# Side-chain swaps in a minibinder against a SpoVT-AbrB domain-containing protein

The target is a bacterial SpoVT-AbrB domain-containing protein, possibly a single domain of it.

Target sequence: MMFIEAMHIYKFKDGRIKLKTSGKYIWAIPKRLEEENISLGDIVLVPCKKNNAPVIVLNVFENNNKKFGYKHKKVIKVLDKMIKK

Starting binder: MTEKAKKLSNVEVFLIFLLLSREIVYAAEKTKDEKLKRSSLRTLGREGKIVMKNRQNKEVIAESIAVLLPVIEKIIGDRLSPFVKMLKEIFQ

Folding the sequences together gives this model.
């Protein structure tokens, strides 16, 4: 099963980027999104405690431990691929 | 490395590198200058390899950001977005 390590992103209304971020977190890539080939630098939508939020992908890795898979919430959808077709 | 860049964490500098990389790809895909597109993407690839081998080295990542800022400036001209202008203040 594939996973991402990612961080939340912010953008100020004047185009400035907020440079203080929370820690890195892990989400699972569901089977239905495997064909999207989620990669480093992509922006994806993920579930958080209160609402869904955009994150930027910092790493993509595989782990086949079933307990690890159940531990993590899943990516909802791809918002923006860094590299376009 | 500038005083402003020193205040950033390693992860924040790496995030900035990824965001700048996205802007370069986007700008390069829009340019009609094929030679500029190829050279820009080649430079990005080289700096990307350096950063990936040195993900824990904030100074190395910051130097790669400084190398990439002229690349995006050449693609979009002298009119700088607020994002690129901010990065010049932080990393140059």
């Amino acid at each position: 099963m594939m996973f991402i390590e990612a961080m939340h992103i912010y953008k100020f209304k004047d185009g400035r980027i907020k440079l203080k971020t929370s820690g890195k977190y892990i989400w699972a890539i569901p089977k239905r999104l495997e064909e999207e080939n989620i990669s480093l630098g992509d922006i994806v939508l993920v579930p958080c405690k209160k609402n869904n939020a955009p994150v930027i992908v910092l790493n993509v890795f595989e782990n086949n431990n079933k307990k690890f898979g159940y531990k993590h919430k899943k990516v909802i959808k791809v918002l923006d691929k860094m590299i376009k077709k | 490395m500038t005083e402003k860049a020193k205040k950033l964490s390693n992860v924040e500098v790496f995030l900035i590198f990824l965001l700048l990389s996205r802007e370069i790809v986007y700008a390069a895909e829009k340019t009609k200058d094929e030679k500029l597109k190829r050279s820009s993407l080649r430079t990005l690839g080289r700096e990307g390899k350096i950063v990936m081998k040195n993900r824990q080295n904030k100074e190395v990542i910051a130097e790669s950001i400084a190398v990439l800022l002229p690349v995006i400036e050449k693609i979009i001209g002298d009119r700088l977005s607020p994002f690129v202008k901010m990065l010049k203040e932080i990393f140059q």

All structures and binding effects described here are computed, and none has been measured.

1. The first variant is E12R, in helix 2 of the binder. The starting design serves as the baseline and cannot be placed reliably on the target, so the partners of E12 are unknown. Predicted binding is reduced. The variant's placement is also uncertain, leaving no contacts to explain the cost of reversing this charge.

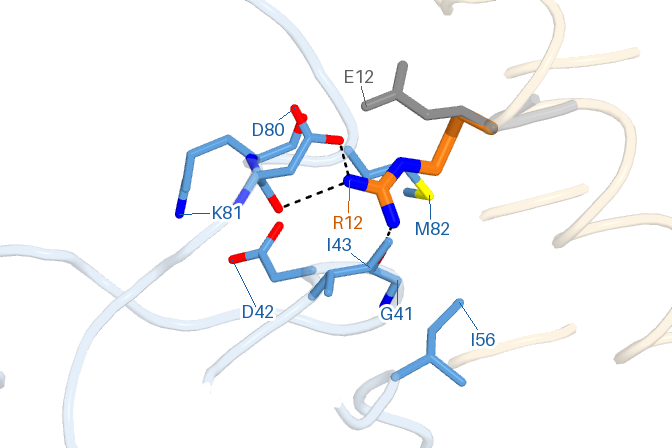
E12R near target I43, D80 and M82, with the old binder laid onto the variant's pose; the old side chain is gray, the new one orange and target residues blue. The close-ups each come from a single predicted structure, whose polar contacts are dashed; the text goes by what most predictions agree on, which may be fewer bonds.

2. E12Y/I16W puts two aromatic rings on helix 2, again replacing residues with unknown partners. The variant is predicted to bind worse. No dependable pose emerges, and the cause remains open.

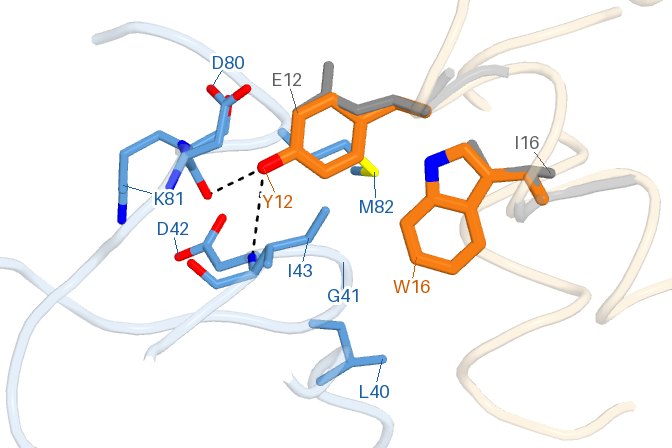
E12Y/I16W near target L40, I43 and M82, with the old binder laid onto the variant's pose.

3. V11D/Y26R adds an acid and a base to helix 2, where neither old residue has an assignable contact. Predicted binding is greatly improved, and this becomes the baseline. A defined pose appears, with binder D11 forming a salt bridge to target K24 and resting against M7 and L58. Binder R26 pairs with target D80 and hydrogen-bonds to the backbone of K81 and M82, despite the nearby positive charge of K84. Complementary charges at two separated points probably fix the helix in place, though neither swap can be credited alone.

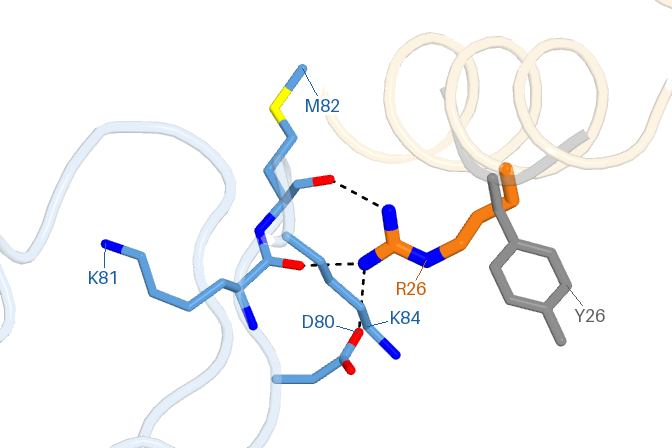
Y26R with target D80, K81, M82 and K84.

4. T31I changes a binder loop residue that has no lasting contact with the target. Predicted binding is essentially unchanged, and the baseline stays. Isoleucine finds no partner either, so its extra nonpolar surface presumably goes unused.

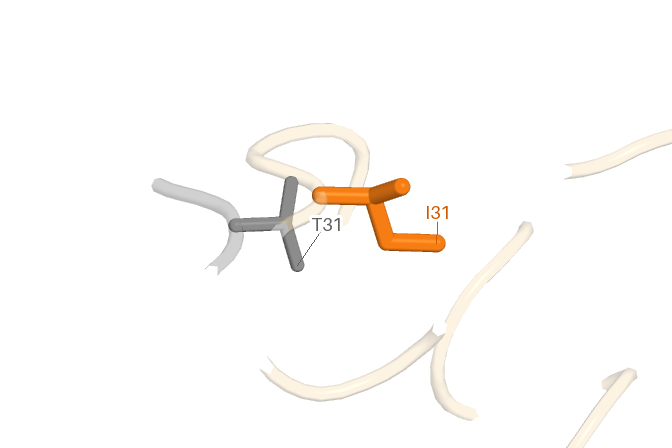
T31I, with no target residue near enough to draw.

5. L8Q/E89Q replaces a loop leucine lying against target L19 and a helix 5 glutamate with no steady partner. Computed binding goes down. Q8 only grazes target I17, and Q89 brushes target G15. Binder D11 loses target L58, although binder R55 gains a hydrogen bond to that residue's backbone. Losing the contact between two leucines is a plausible cause, but the swaps are not separated.

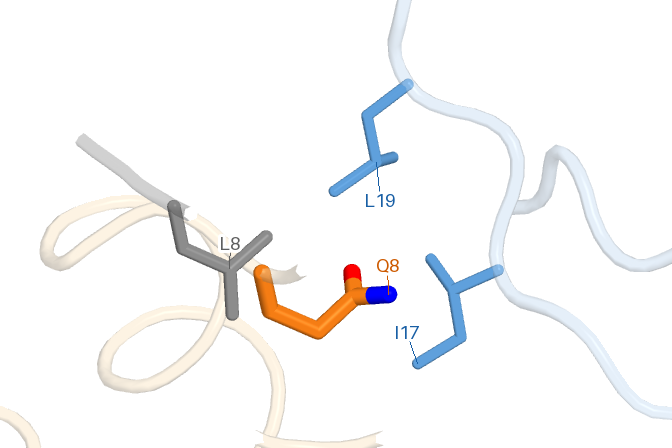
L8Q with target I17 and L19.

6. V25L lengthens a helix 2 residue that only just reaches target M82. The variant comes out ahead in the prediction and becomes the baseline. L25 now sits against the methionine, suggesting that one more carbon closes a gap between two nonpolar side chains.

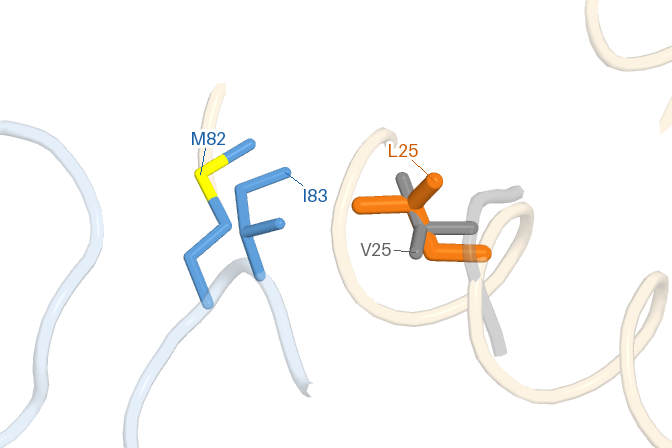
V25L with target M82 and I83.

7. L18T/R22T alters the middle of helix 2. Binder L18 covers target G41 and L58, while R22 lies across target I43 and M82, hydrogen-bonds to the G41 backbone and forms a salt bridge with D80. Computed binding goes down sharply. The binder can no longer be placed with confidence. Threonine is probably too short to replace these contacts, and its branching suits a helix poorly.

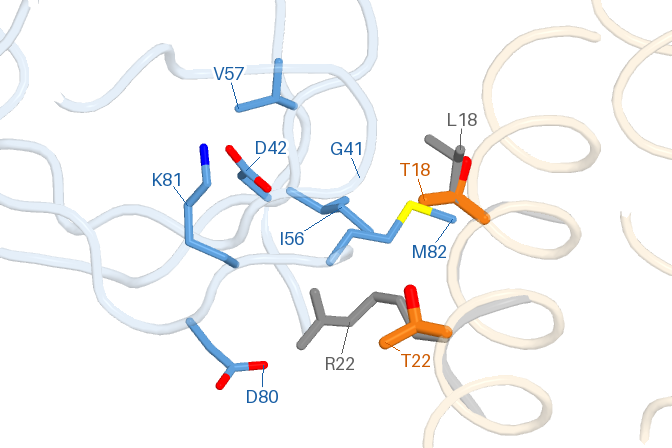
L18T/R22T laid onto the baseline's pose, near target G41, I56, D80 and M82.

8. I16Y swaps a helix 2 isoleucine that rests on target L19. The variant finishes about level in the prediction and is not kept. Tyrosine meets that leucine only lightly, while binder E12 and L15 gain contact with it, perhaps making up the difference.

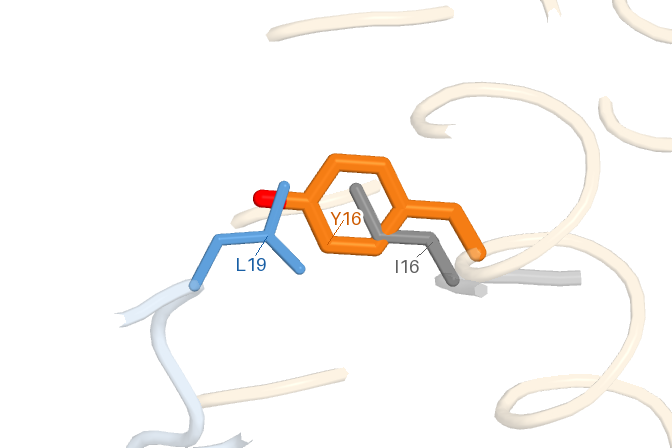
I16Y with target L19.

9. R22K/M86A changes the arginine that engages target G41, I43, D80 and M82, along with a helix 5 methionine that skims target I17. It is predicted to bind worse. K22 retains the arginine's partners and adds a hydrogen bond to the target D80 backbone, while binder A86 and I90 settle against target I17. These contacts do not explain the loss, which could come from either swap.

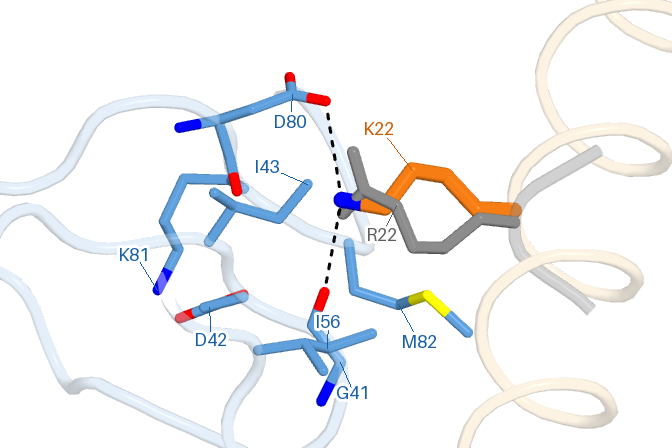
R22K with target G41, I43, D80 and M82.

10. F14L/T43F replaces a helix 2 ring touching target L40 and L58, and a helix 3 threonine with no regular contact. Predicted binding hardly moves, so the baseline stands. L14 keeps target L58 but gives up L40, F43 finds no partner, and binder R55 trades its closeness to target K24 for a hydrogen bond to N59. Leucine may be enough at position 14, or small changes may cancel.

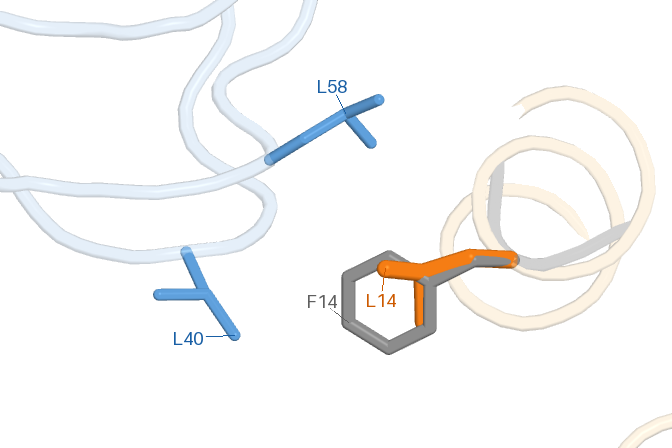
F14L with target L40 and L58.

11. P82Y exchanges a helix 5 proline in glancing contact with target R16. Computed binding stays about the same, and the swap is set aside. Tyrosine lies more fully against the arginine, but the added contact apparently brings little net benefit.

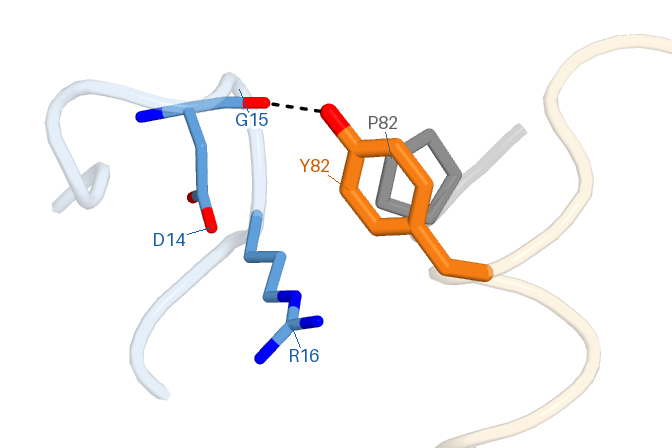
P82Y with target D14, G15 and R16.

12. R22Y/R26Y replaces both arginines that pair with target D80 and hydrogen-bond to the nearby backbone. The variant comes out far behind in the prediction. The pose shifts: Y22 keeps the bond to target G41 and lies among I17, I43, I56 and M82, while Y26 moves to target D14. Both salt bridges to D80 are gone, and broader nonpolar contact seems unable to replace them.

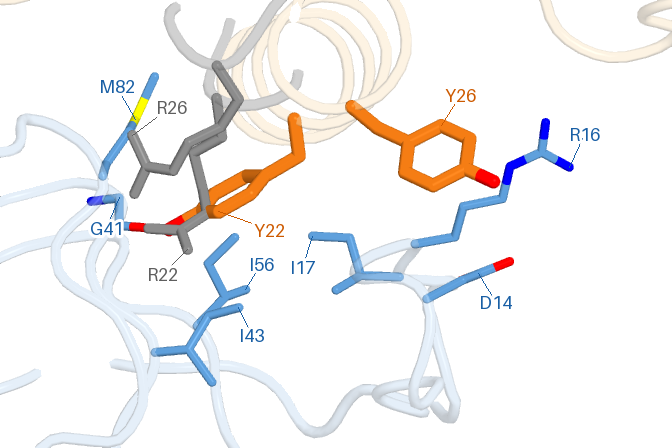
R22Y/R26Y with target D14, I17, G41, I43, I56 and M82.

13. L18A/R22K trims the leucine over target G41 and L58 and swaps the arginine linking target G41 and D80. Predicted binding is greatly reduced. In a shifted pose, A18 scarcely reaches target I56 and M82, K22 keeps the salt bridge but lacks the G41 hydrogen bond, and binder L25 leaves target M82. The drop exceeds that of variant 9, which also carries K22, suggesting that the bulk of L18 helps seat the helix.

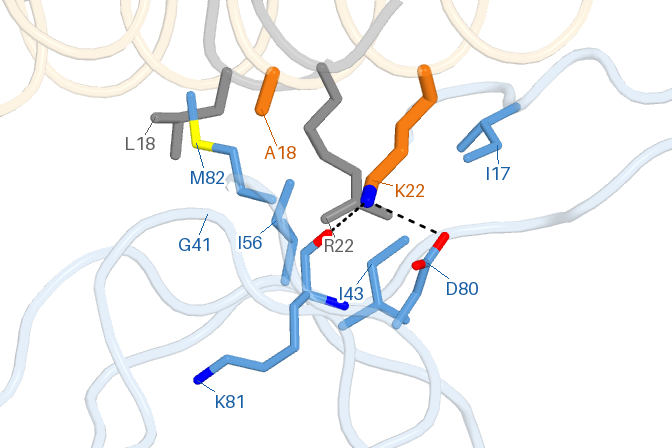
L18A/R22K with target G41, I43, I56, D80 and M82.

14. D11L/P82H changes the aspartate paired with target K24 and the proline at the edge of target R16. The variant is predicted to bind much worse. L11 touches target M7, G23 and K24 but cannot form a salt bridge, and binder L18 slips from target G41 and L58 to L40. H82 meets target D14 and hydrogen-bonds to R16. Since position 82 tolerates a ring in variant 11, the lost charge pair is the likelier cause.

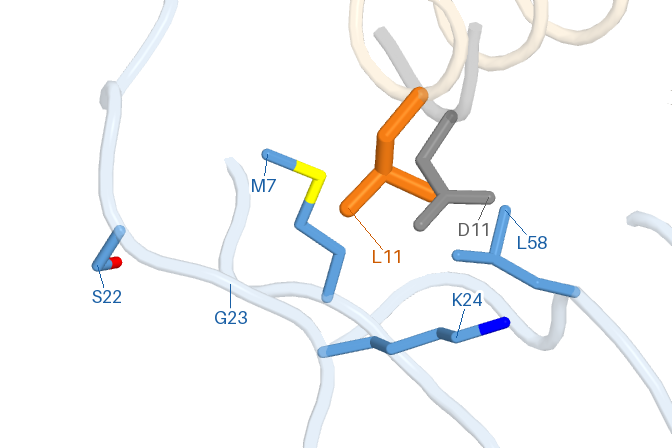
D11L with target M7, G23, K24 and L58.

15. I16Y/A28V replaces the isoleucine on target L19 and a helix 2 alanine without a steady partner. Predicted binding is effectively unchanged, and neither swap is kept. Y16 merely brushes target K18 and L19, and V28 makes no lasting contact, consistent with the result for I16Y alone.

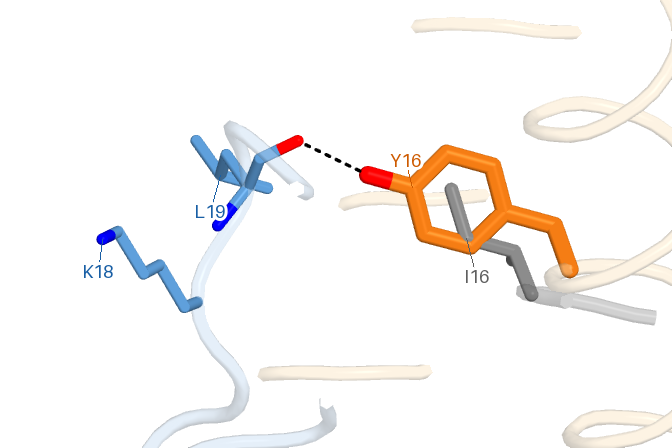
I16Y with target K18 and L19.

16. L15G/I16Y changes neighbors on helix 2, a leucine against target M7 and I56 and the isoleucine on target L19. Computed binding goes up, making this the baseline. G15 has only faint contacts, but Y16 now lies along target K18 and L19 and hydrogen-bonds to the latter's backbone. Binder L19 gains contact with target L19, binder M86 with target R16, and binder R22 with the target D80 backbone. Because I16Y alone is neutral, glycine makes the difference in this pairing, probably by leaving room for its neighbors to settle closer.

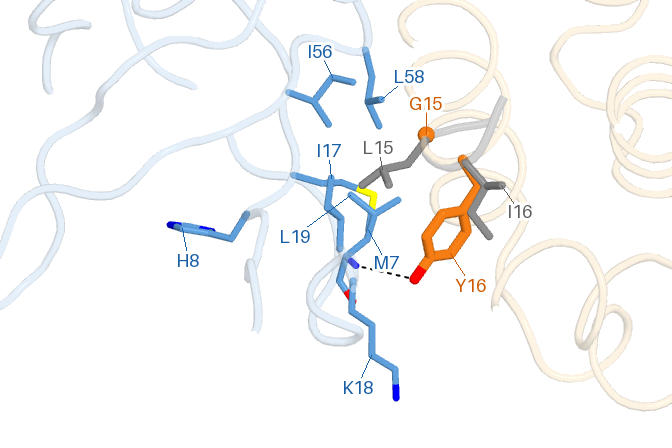
L15G/I16Y with target M7, K18, L19, I56 and L58.

17. Y16K/P82Y swaps the tyrosine on target K18 and L19 and the proline that now rests against target D14, G15 and R16. Predicted binding is sharply reduced. K16 hardly reaches target L19 and makes no backbone hydrogen bond. Y82 bonds to the target I17 backbone, but binder E12, F83 and M86 each lose contact. Removing Y16 is the likelier cause, although P82Y was neutral only on an earlier baseline.

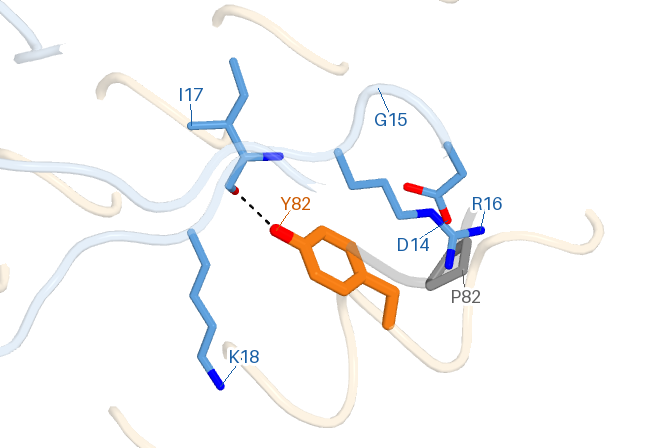
P82Y with target D14, G15, R16 and I17.

18. F14L/Y16A removes two rings, one on target L58 and the other on target K18 and L19. The variant comes out behind in the prediction. L14 still meets target L58, whereas A16 keeps only a nonpolar contact with target L19, and binder M86 loses target R16 and K18. With F14L tolerated in variant 10, the missing tyrosine probably accounts for more of the decline.

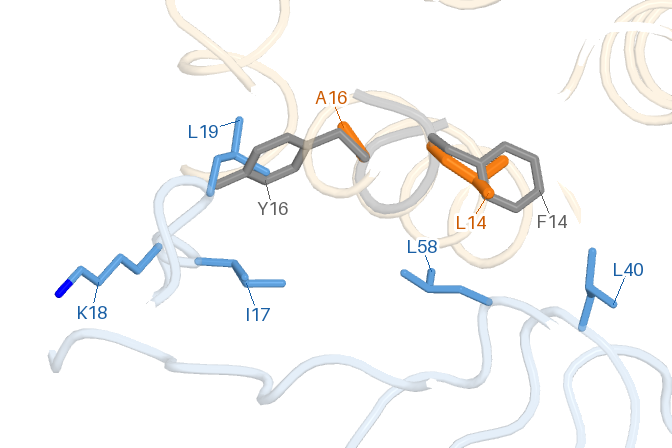
F14L/Y16A with target K18, L19, L40 and L58.

19. Y16I/R22W replaces the tyrosine bonded to the target L19 backbone and the arginine bonded to target G41 and D80. Computed binding goes far down. I16 only grazes target L19. W22 spreads over target I17, I43 and D80 through M82 and keeps the G41 hydrogen bond, but carries no charge. Binder R26 also loses its salt bridge and its bond to target K81. As in variant 12, a ring seems a poor trade for charge pairing, though Y16I may share the cost.

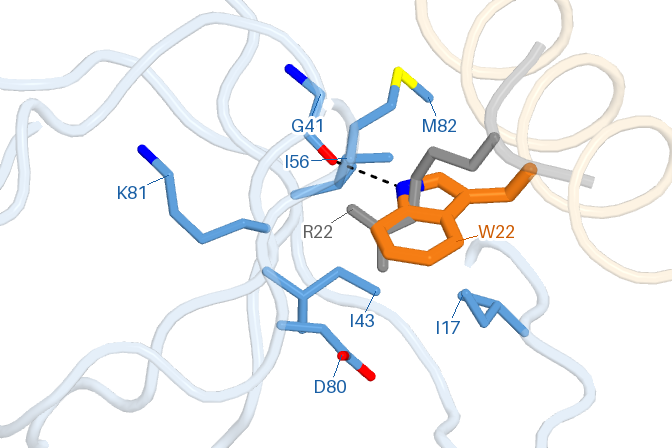
R22W with target I17, G41, I43, D80, K81 and M82.

The best design overall is variant 16, which carries V11D/L15G/I16Y/V25L/Y26R. It has a confidently modelled interface and is predicted to bind far better than the start.

Final binder: MTEKAKKLSNDEVFGYFLLLSREILRAAEKTKDEKLKRSSLRTLGREGKIVMKNRQNKEVIAESIAVLLPVIEKIIGDRLSPFVKMLKEIFQ

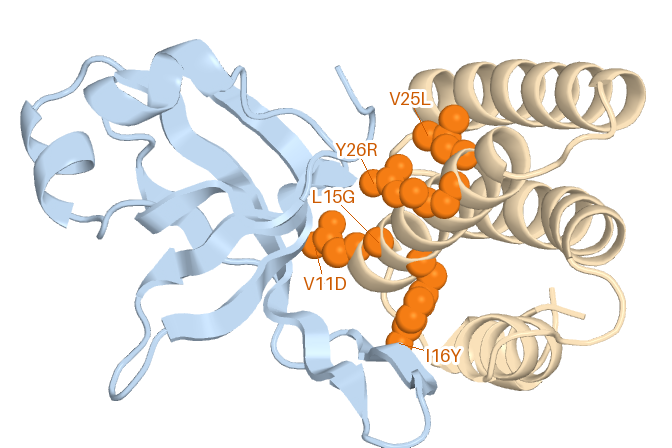
The whole final complex, with the target pale blue, the binder pale orange and the side chains that differ from the start as orange spheres.

The predictions favor a binder whose helix 2 is held by complementary charges at two sites. An aspartate at position 11 faces target K24, while arginines at 22 and 26 pair with target D80 and hydrogen-bond to the surrounding backbone. The evidence for these residues comes from paired swaps, so their individual shares are uncertain.

Around these anchors, the predictions favor side chains sized to the surface: leucine at 18 over target G41 and L58, leucine at 25 against target M82, and phenylalanine or perhaps leucine at 14. Tyrosine at 16 suits target K18 and L19 when glycine sits beside it at 15. Binder L19, M52, P82, F83 and M86 supply further modelled contacts.

The changes to avoid are those found in variants with lower predicted binding: a nonpolar residue at 11, rings in place of the arginines, a short side chain at 18, and loss of Y16 once G15 is present. Even lysine at 22 is doubtful, as is a polar residue at 8. Extra bulk at 28, 31, 43 or 82 brings no predicted gain in the variants tried.